Q: What chemical problem does a binder face on the DUF930 domain-containing protein from Xenorhabdus?
The target sequence is: MCYAKYLTCLGISCLVFSSAIQAEPPTFQLSQNQQKYLQQQIDKQVIDKSALKDINKWSDAKKIAEFICRPFALPIIQQHHKDADKVFLGDVSPDSIKLMSSSELVGAGMYRTDNGWKNIQFSCKLDATGKPQSFNYEDAKVPKLPMGPGPVVPPDKEK
The starting design, an 85-residue minibinder, is: DELEEIRESLERMLRIFEKGNDEDITVRVYYFKLFELSQKDLGDEEAEEGLDRFLRAIRHYQDKGTEERKQKAVKAARELLEILQ

Predicted starting complex, target first:
């Protein structure tokens, strides 16, 4: 038996390793209850139903941000900033927000006060039925890539 | 066909503004759509400039929600609609 036969025998062992189970990535598709609650919030908040065709193209992350986490976030931000009157979570970029699981949305956002818009990074947690459970944020100084709710241009004085 | 999408979105936003529901989430929906369209080559410099003026006016209104700023955004929208006709 030549040495090349030993190399061939060792090569057969590598095929057994290909059967090792890789853990599938955790699924974070919304449950039926979460989908139902999300759809109820969309139907409640959207007055012009012709907008639904555009909303239906949105990712689950963007839908949850706009219809679940955003209205929940405002009163929480107002606890520290009483003059806060508007919150936006994410921007036009799909990379501005991300579902980390079916129960956690994270990303960049902003809130408006009398002194203008302030950038944040946030985490919004959902319960098993899709309702908002908690919202945590910290002030961000300068966003690197995200675009705000408007065009990315320097504001003039009036802005 | 981007110019047609711009025209439709502006008309829907104006109807919402006329009803006094301009804090409605659907205004954000159309704003996002118009912003995405503004990143494209529309092949019409006048339409591109008109869309830019509208997006600046609506952002100005979002920064401070005065009636004066609302009417400037409405005017910019109507001027863009005339360009697109």
């Amino acid at each position: 038996m030549c040495y090349a036969k030993y190399l061939t025998c060792l090569g057969i062992s590598c095929l057994v390793f290909s059967s090792a189970i890789q853990a599938e990535p955790p699924t974070f598709q919304l449950s039926q209850n979460q989908q139902k609650y999300l759809q109820q919030q969309i139907d409640k908040q959207v007055i012009d139903k012709s907008a639904l065709k555009d909303i239906n193209k949105w990712s689950d992350a963007k839908k949850i941000a706009e219809f679940i986490c955003r209205p929940f976030a405002l009163p929480i931000i107002q606890q520290h900033h009483k003059d806060a009157d508007k919150v936006f979570l994410g921007d036009v970029s799909p990379d501005s927000i991300k579902l980390m699981s079916s129960s956690e949305l994270v990303g960049a956002g902003m809130y408006r006060t009398d002194n203008g818009w302030k950038n944040i990074q946030f985490s919004c947690k959902l319960d098993a039925t899709g309702k908002p459970q908690s919202f945590n944020y910290e002030d961000a100084k300068v966003p690197k890539l995200p675009m705000g709710p408007g065009p990315v241009v320097p504001p003039d004085k009036e802005k | 066909d981007e110019l047609e999408e711009i025209r439709e979105s502006l008309e829907r936003m104006l109807r919402i503004f006329e009803k006094g529901n301009d804090e409605d989430i659907t205004v954000r929906v159309y704003y996002f759509k118009l912003f995405e369209l503004s990143q494209k080559d529309l092949g019409d410099e006048e339409a591109e400039e008109g869309l830019d003026r509208f997006l600046r006016a609506i952002r100005h209104y979002q920064d401070k929600g005065t009636e004066e700023r609302k009417q400037k955004a409405v005017k910019a929208a109507r001027e863009l609609l005339e360009i697109l006709q």

A: The site mixes aromatic and aliphatic side chains with acids, bases and a proline-rich loop. A binder has to cover the greasy parts while finding partners for the polar groups it shields from water. Every structure and outcome here is computed, with none measured by experiment. Each design is compared with the template, the best so far, which begins as the starting design.

Q: Do the binder mutations R28F, Y30W and E36K do anything to predicted binding?

A: Yes, they greatly weaken it, and the pose shifts. In the second helix, Phe28 still lies against target Glu66 and Phe88 but cannot keep arginine's salt bridge to that glutamate. The bulkier Trp30 loses tyrosine's hydrogen bonds to target Asp48, Ser50 and Ala51. Either loss could matter, while position 36 has no lasting contact.

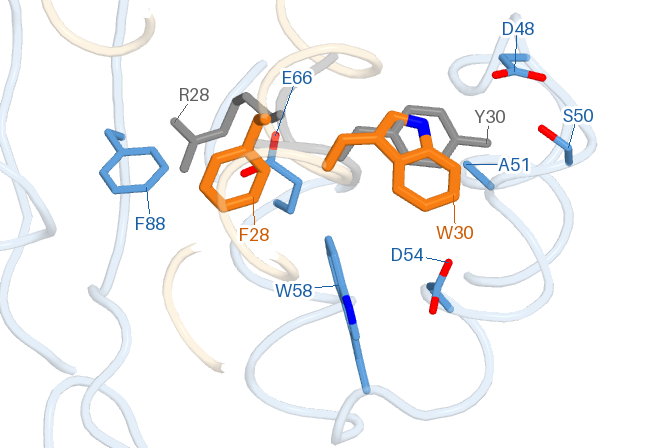
R28F and Y30W near target Asp48, Ala51, Glu66 and Phe88, with old side chains gray, new ones orange and target residues blue. Throughout, dashed lines are the polar contacts of just the one model drawn; the text follows the consensus of the predictions, so the two can differ.

Q: Judge the design with I16L, H60F and R69M: does predicted binding drop?

A: No, it holds steady. Phe60, in the third helix, gains contact with target Val152, Val153 and Pro154 as the pose shifts, while Leu16 and Met69 stay clear of the target. The added hydrophobic contact brings no net benefit, so the template stays.

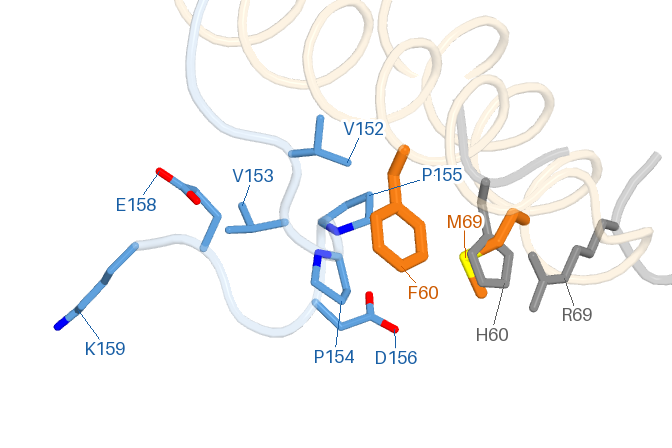
H60F and R69M, with target Val152, Val153 and Pro154.

Q: Is predicted binding enhanced by F32R, L55Y and R59A?

A: No, it is much diminished, and no reliable pose emerges. Of the three original residues, only Phe32 has firm contacts, nestling among target Trp58, Lys62, Asp91 and Val92. A charged arginine plausibly suits that partly greasy spot poorly, though the mutations are not separated.

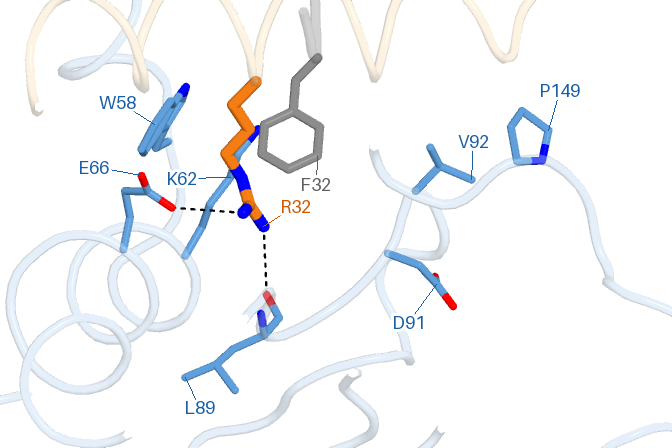
F32R, with target Trp58, Lys62, Asp91 and Val92.

Q: What happens to predicted affinity when R28W, K33R and R69G are introduced?

A: It falls steeply, again without a dependable pose. Tryptophan cannot replace Arg28's salt bridge to target Glu66. Arg33 keeps the charge that Lys33 offers target Asp54, but glycine may loosen the fourth helix, so the cause is uncertain.

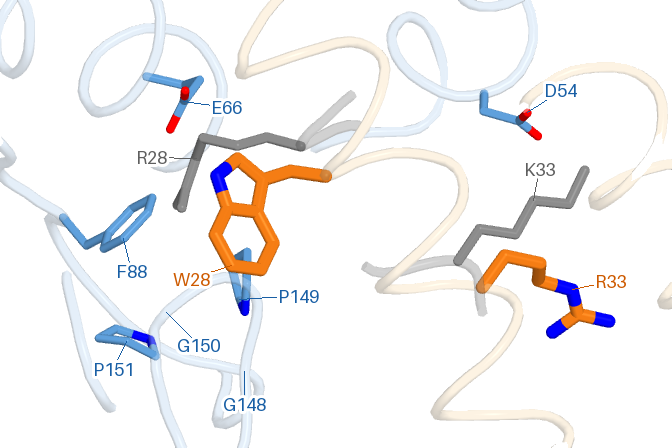
R28W and K33R, with target Asp54, Glu66 and Phe88.

Q: Classify the predicted effect of E23P and K64F on binding.

A: Decreased. In the loop before the second helix, Pro23 trades a salt bridge with target Lys86 for contact with target Ile47. The pose shifts and binder Asp24 takes over the bridge, while Phe64, like the lysine, only grazes the target. These swaps do not clearly explain the decline.

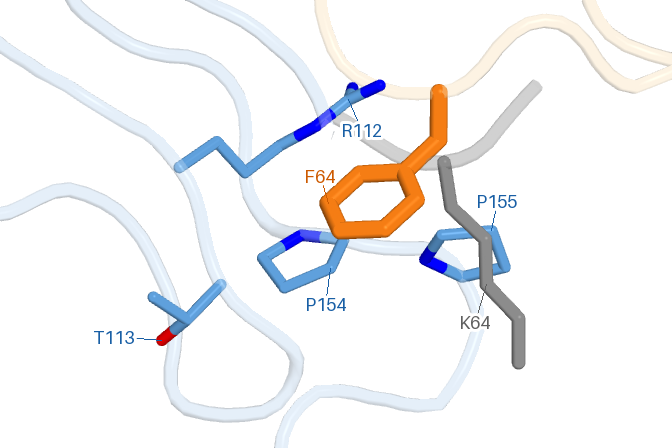
K64F, with target Arg112 and Pro155.

Q: Do N21Q, Y30F and L55F change predicted binding at all?

A: Not really, they are neutral and are not kept. Phe30 lacks the hydroxyl and loses tyrosine's hydrogen bonds, Gln21 reaches target Ile47, and position 55 stays off the interface. Those bonds seem dispensable when a similar ring remains, unless the new contacts compensate.

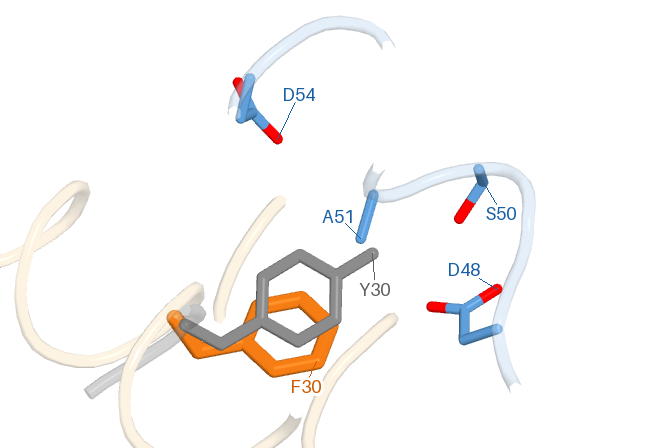
Y30F, with target Asp48, Ser50 and Ala51.

Q: With E23K, D24S and L55N, does predicted binding drop?

A: Yes, it drops. Lys23 loses the salt bridge to target Lys86, whose charge it now shares, and the small Ser24 only brushes target Ile47, which aspartate rests against. Asn55 makes no contact. Removing both loop acids may leave that target lysine without a partner.

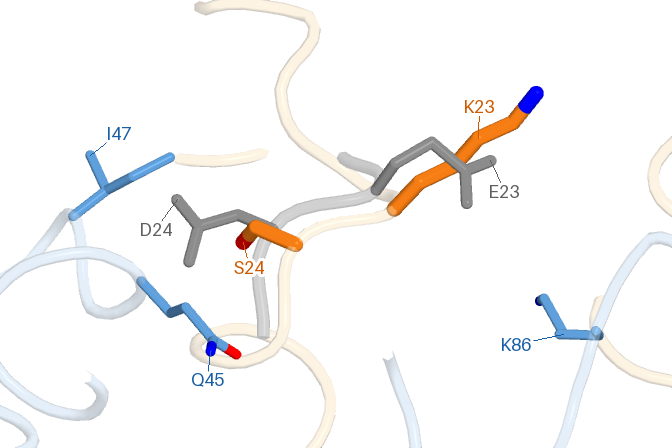
D24S and E23K, with target Gln45, Ile47 and Lys86.

Q: Is predicted binding enhanced by D24N and F35Y?

A: Yes, greatly, and this design becomes the template. Asn24 keeps its contact with target Ile47 and adds a hydrogen bond to the backbone of target Gln45, plausibly because an amide can donate where a carboxylate cannot. Binder Ile16, Asn21 and Thr26 also engage target Ile47. Tyr35, in the second helix, keeps target Val92 but gives up target Met147 and Pro151. The loop offers the more visible explanation, though neither mutation is tested alone.

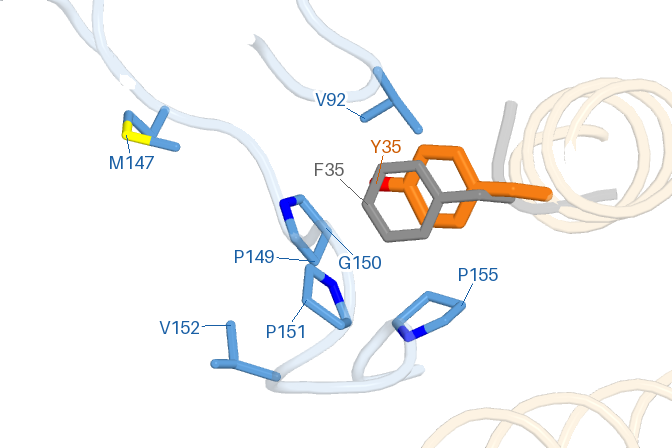
F35Y, with target Val92, Met147 and Pro151.

Q: What happens to predicted affinity with E8V, E23R and K33M?

A: It falls sharply, leaving no trustworthy pose. The mutations remove the charges behind two salt bridges, Glu23 to target Lys86 and Lys33 to target Asp54, along with an acid near target Lys53. Lost charge pairing is a likely cause.

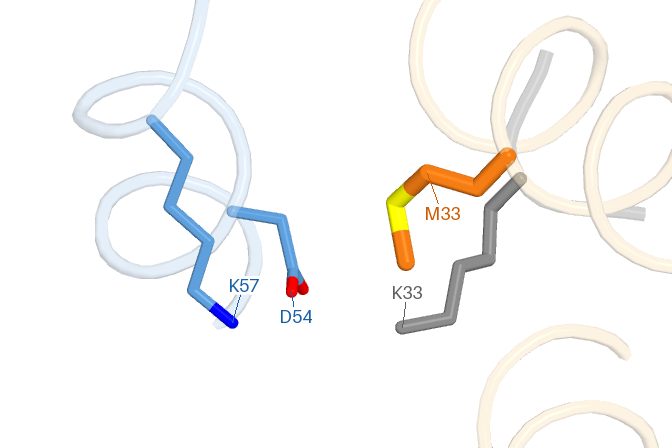
K33M, with target Asp54 and Lys57.

Q: How would you classify the predicted effect of S38Y and R59E on binding?

A: Unchanged, so the template stands. Tyr38 reaches target Pro154 and Lys157, where serine has no contact. Glu59 meets target Val153, whereas arginine skims the target from Pro149 to Val152. Extra contact with this proline-rich stretch again seems to add little.

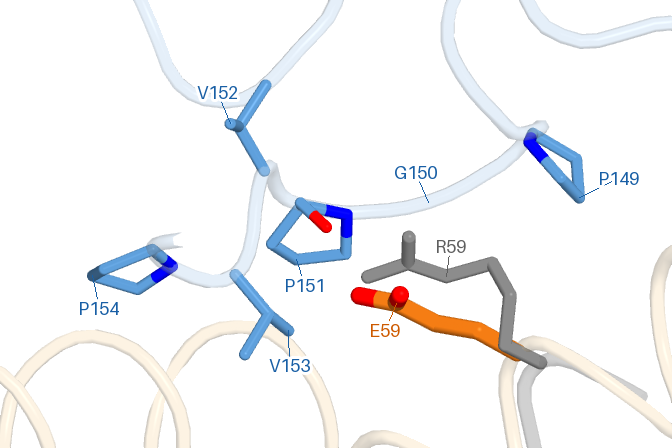
R59E, with target Pro149 through Pro154.

Q: Do R12Y and D63E do anything to predicted binding?

A: Yes, they weaken it severely. In the first helix, Arg12 forms a salt bridge with target Asp48 and a hydrogen bond with target Ser50, and the uncharged tyrosine keeps neither. The longer Glu63 touches target Pro149 but loses aspartate's hydrogen bond to target Trp117. Both losses may contribute.

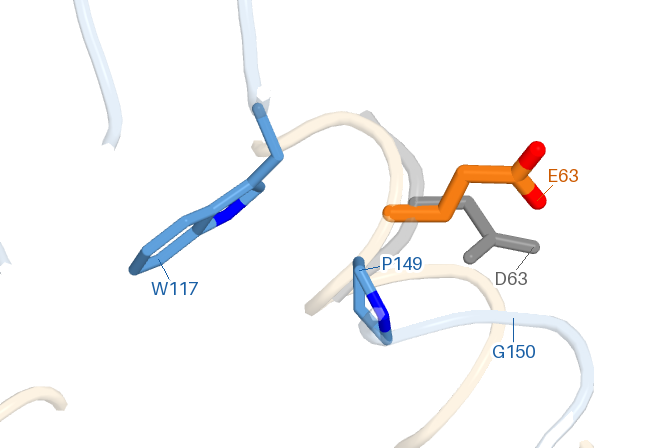
D63E, with target Trp117 and Pro149 and the old binder laid onto the new pose.

Q: Judge T26Y with L55Q: does predicted binding drop?

A: Yes, by a lot. Tyr26 keeps threonine's hydrogen bond to the backbone of target Ile47 and adds contacts with target Val46 and Asp48. However, the pose shifts, and binder Ile16 and Asn21 lose target Ile47. The large ring may pry these neighbours away, although Gln55, off the interface, could also affect the fold.

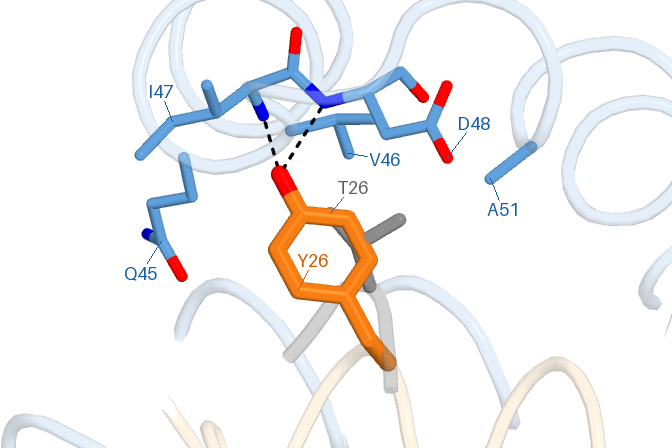
T26Y, with target Val46, Ile47 and Asp48.

Q: Do Y30I and E48Q enhance predicted binding?

A: No, it is greatly diminished. The shorter, branched Ile30 loses all of tyrosine's contacts with target Asp48 and Ala51, and the pose shifts. Binder position 48 touches the target in neither form. Given the neutral design containing Phe30, ring shape may matter more than the hydroxyl.

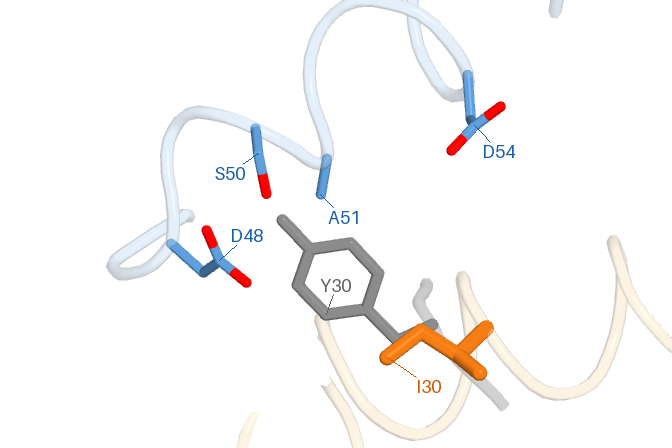
Y30I, with target Asp48, Ser50 and Ala51.

Q: What happens to predicted affinity when R28P, F32N and Y35R go in?

A: It plunges, and no credible pose remains. Proline removes the salt bridge to target Glu66 and probably distorts the second helix. Asparagine and arginine replace the rings that cover target Trp58 and Val92. Any of the three could be responsible.

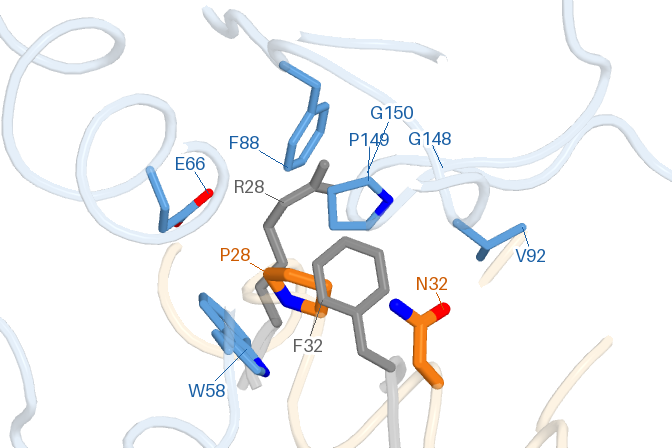
F32N and R28P, with target Trp58, Glu66, Phe88 and Val92.

Q: Is predicted binding increased, decreased or unchanged by I16L and K33Y?

A: Decreased. Leu16 touches target Ile47 just as isoleucine does. Tyr33 still lies against target Asp54, but has no charge for a salt bridge. That loss is the likelier cause, especially as I16L appears in an earlier neutral design.

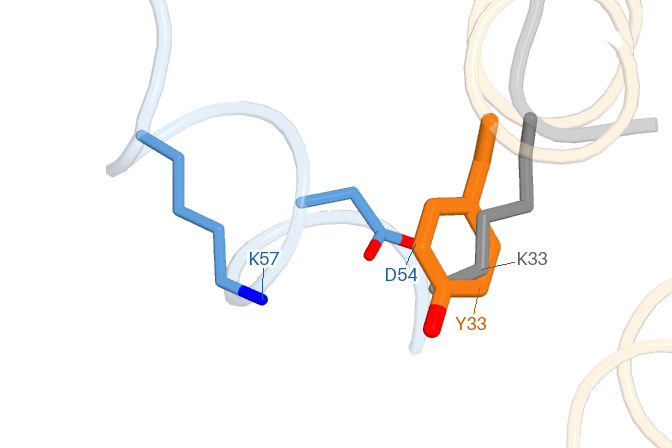
K33Y, with target Asp54 and Lys57.

Q: Do I25Q and K64Y do anything to predicted binding?

A: Yes, they weaken it. At the start of the second helix, Ile25 sits against target Gln45, Glu66 and Phe67. Glutamine keeps the phenylalanine contact and forms hydrogen bonds to target Glu66 and Arg70, but these may not repay the cost of stripping water from its amide. Tyr64 makes only glancing contact with target Arg112, as lysine does, though it cannot be ruled out.

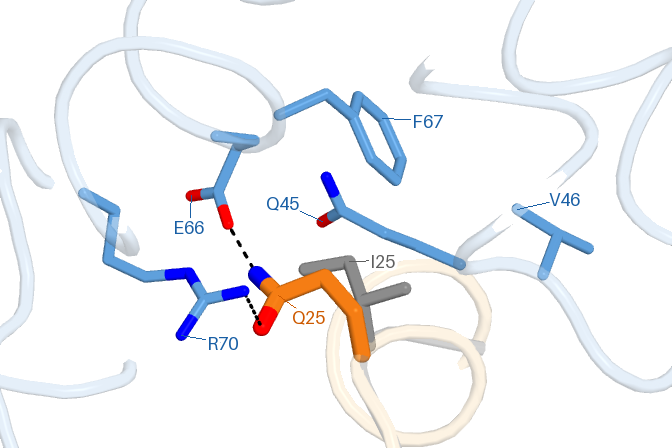
I25Q, with target Gln45, Glu66, Phe67 and Arg70.

Q: With R12V and Y30K, does predicted binding drop?

A: Yes, it drops heavily. Val12 loses arginine's bonds to target Asp48 and Ser50. Lys30 finds a salt bridge with target Asp54 but abandons target Asp48 and Ala51, and binder Asn24 loses its hydrogen bond too. The new bridge apparently cannot offset these losses.

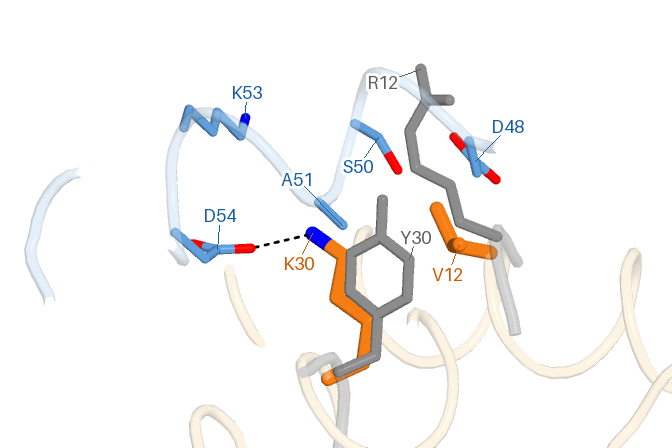
Y30K and R12V, with target Asp48, Ser50, Ala51 and Asp54.

Q: Is predicted binding enhanced by D22E, I25V and G65P?

A: Yes, enhanced, and all three join the template. The smaller Val25 stays hydrophobic, keeping target Gln45 and Phe67 while exchanging target Glu66 for Arg70. Pro65 settles against target Arg112, which glycine hardly reaches, and may stiffen its own loop. Position 22 makes no contact, but binder Glu23 gains a salt bridge to target Arg112, and binder Arg28 gains a hydrogen bond to the backbone of target Gly90. The credit cannot be divided among the mutations.

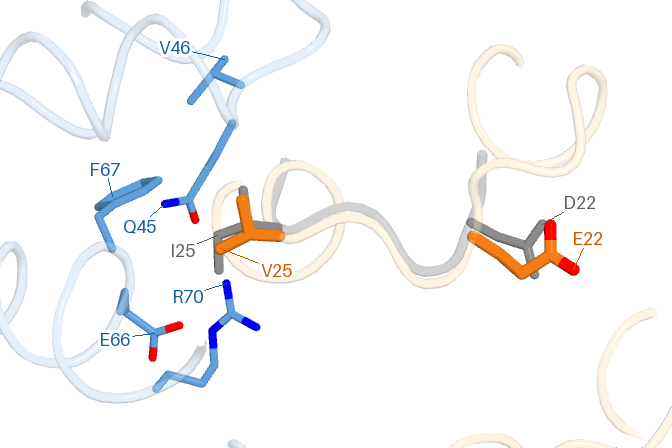
I25V and D22E, with target Gln45, Glu66, Phe67 and Arg70.

Q: Which design is best overall?

A: The one carrying D22E, D24N, I25V, F35Y and G65P. It is predicted to bind far better than the starting design, with a confidently modelled interface.
Its sequence is: DELEEIRESLERMLRIFEKGNEENVTVRVYYFKLYELSQKDLGDEEAEEGLDRFLRAIRHYQDKPTEERKQKAVKAARELLEILQ

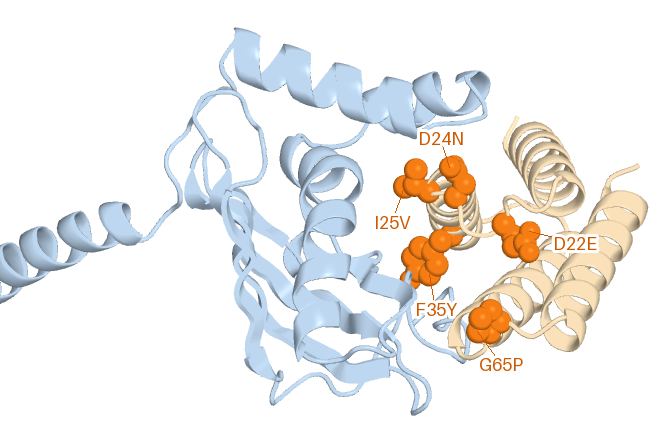
The final complex, with the target pale blue, the binder pale orange and side chains that differ from the start as orange spheres.

Q: What does this target want from a binder?

A: The predictions favor a second helix with hydrophobic side chains flanked by matched charges, though every individual preference is inferred from combined mutations. That means a compact aliphatic residue at 25 against target Phe67, Val29 and Phe32 over target Trp58, and a ring at 35 beside target Val92. Position 30 suits tyrosine or perhaps phenylalanine.

Around these, binder Arg12, Arg28 and Lys33 pair with target Asp48, Glu66 and Asp54, while binder Glu23 meets target Lys86 and Arg112. Asn24 and a small Thr26 form hydrogen bonds to the target backbone around Ile47. Farther along, Asp63 bonds to target Trp117 and Pro65 rests on target Arg112.

The predictions argue against removing those charges, putting polar residues at 25 or 32, adding bulk at 26, or placing proline within the second helix. They also give little reason to add aromatic contacts along the target's proline-rich loop.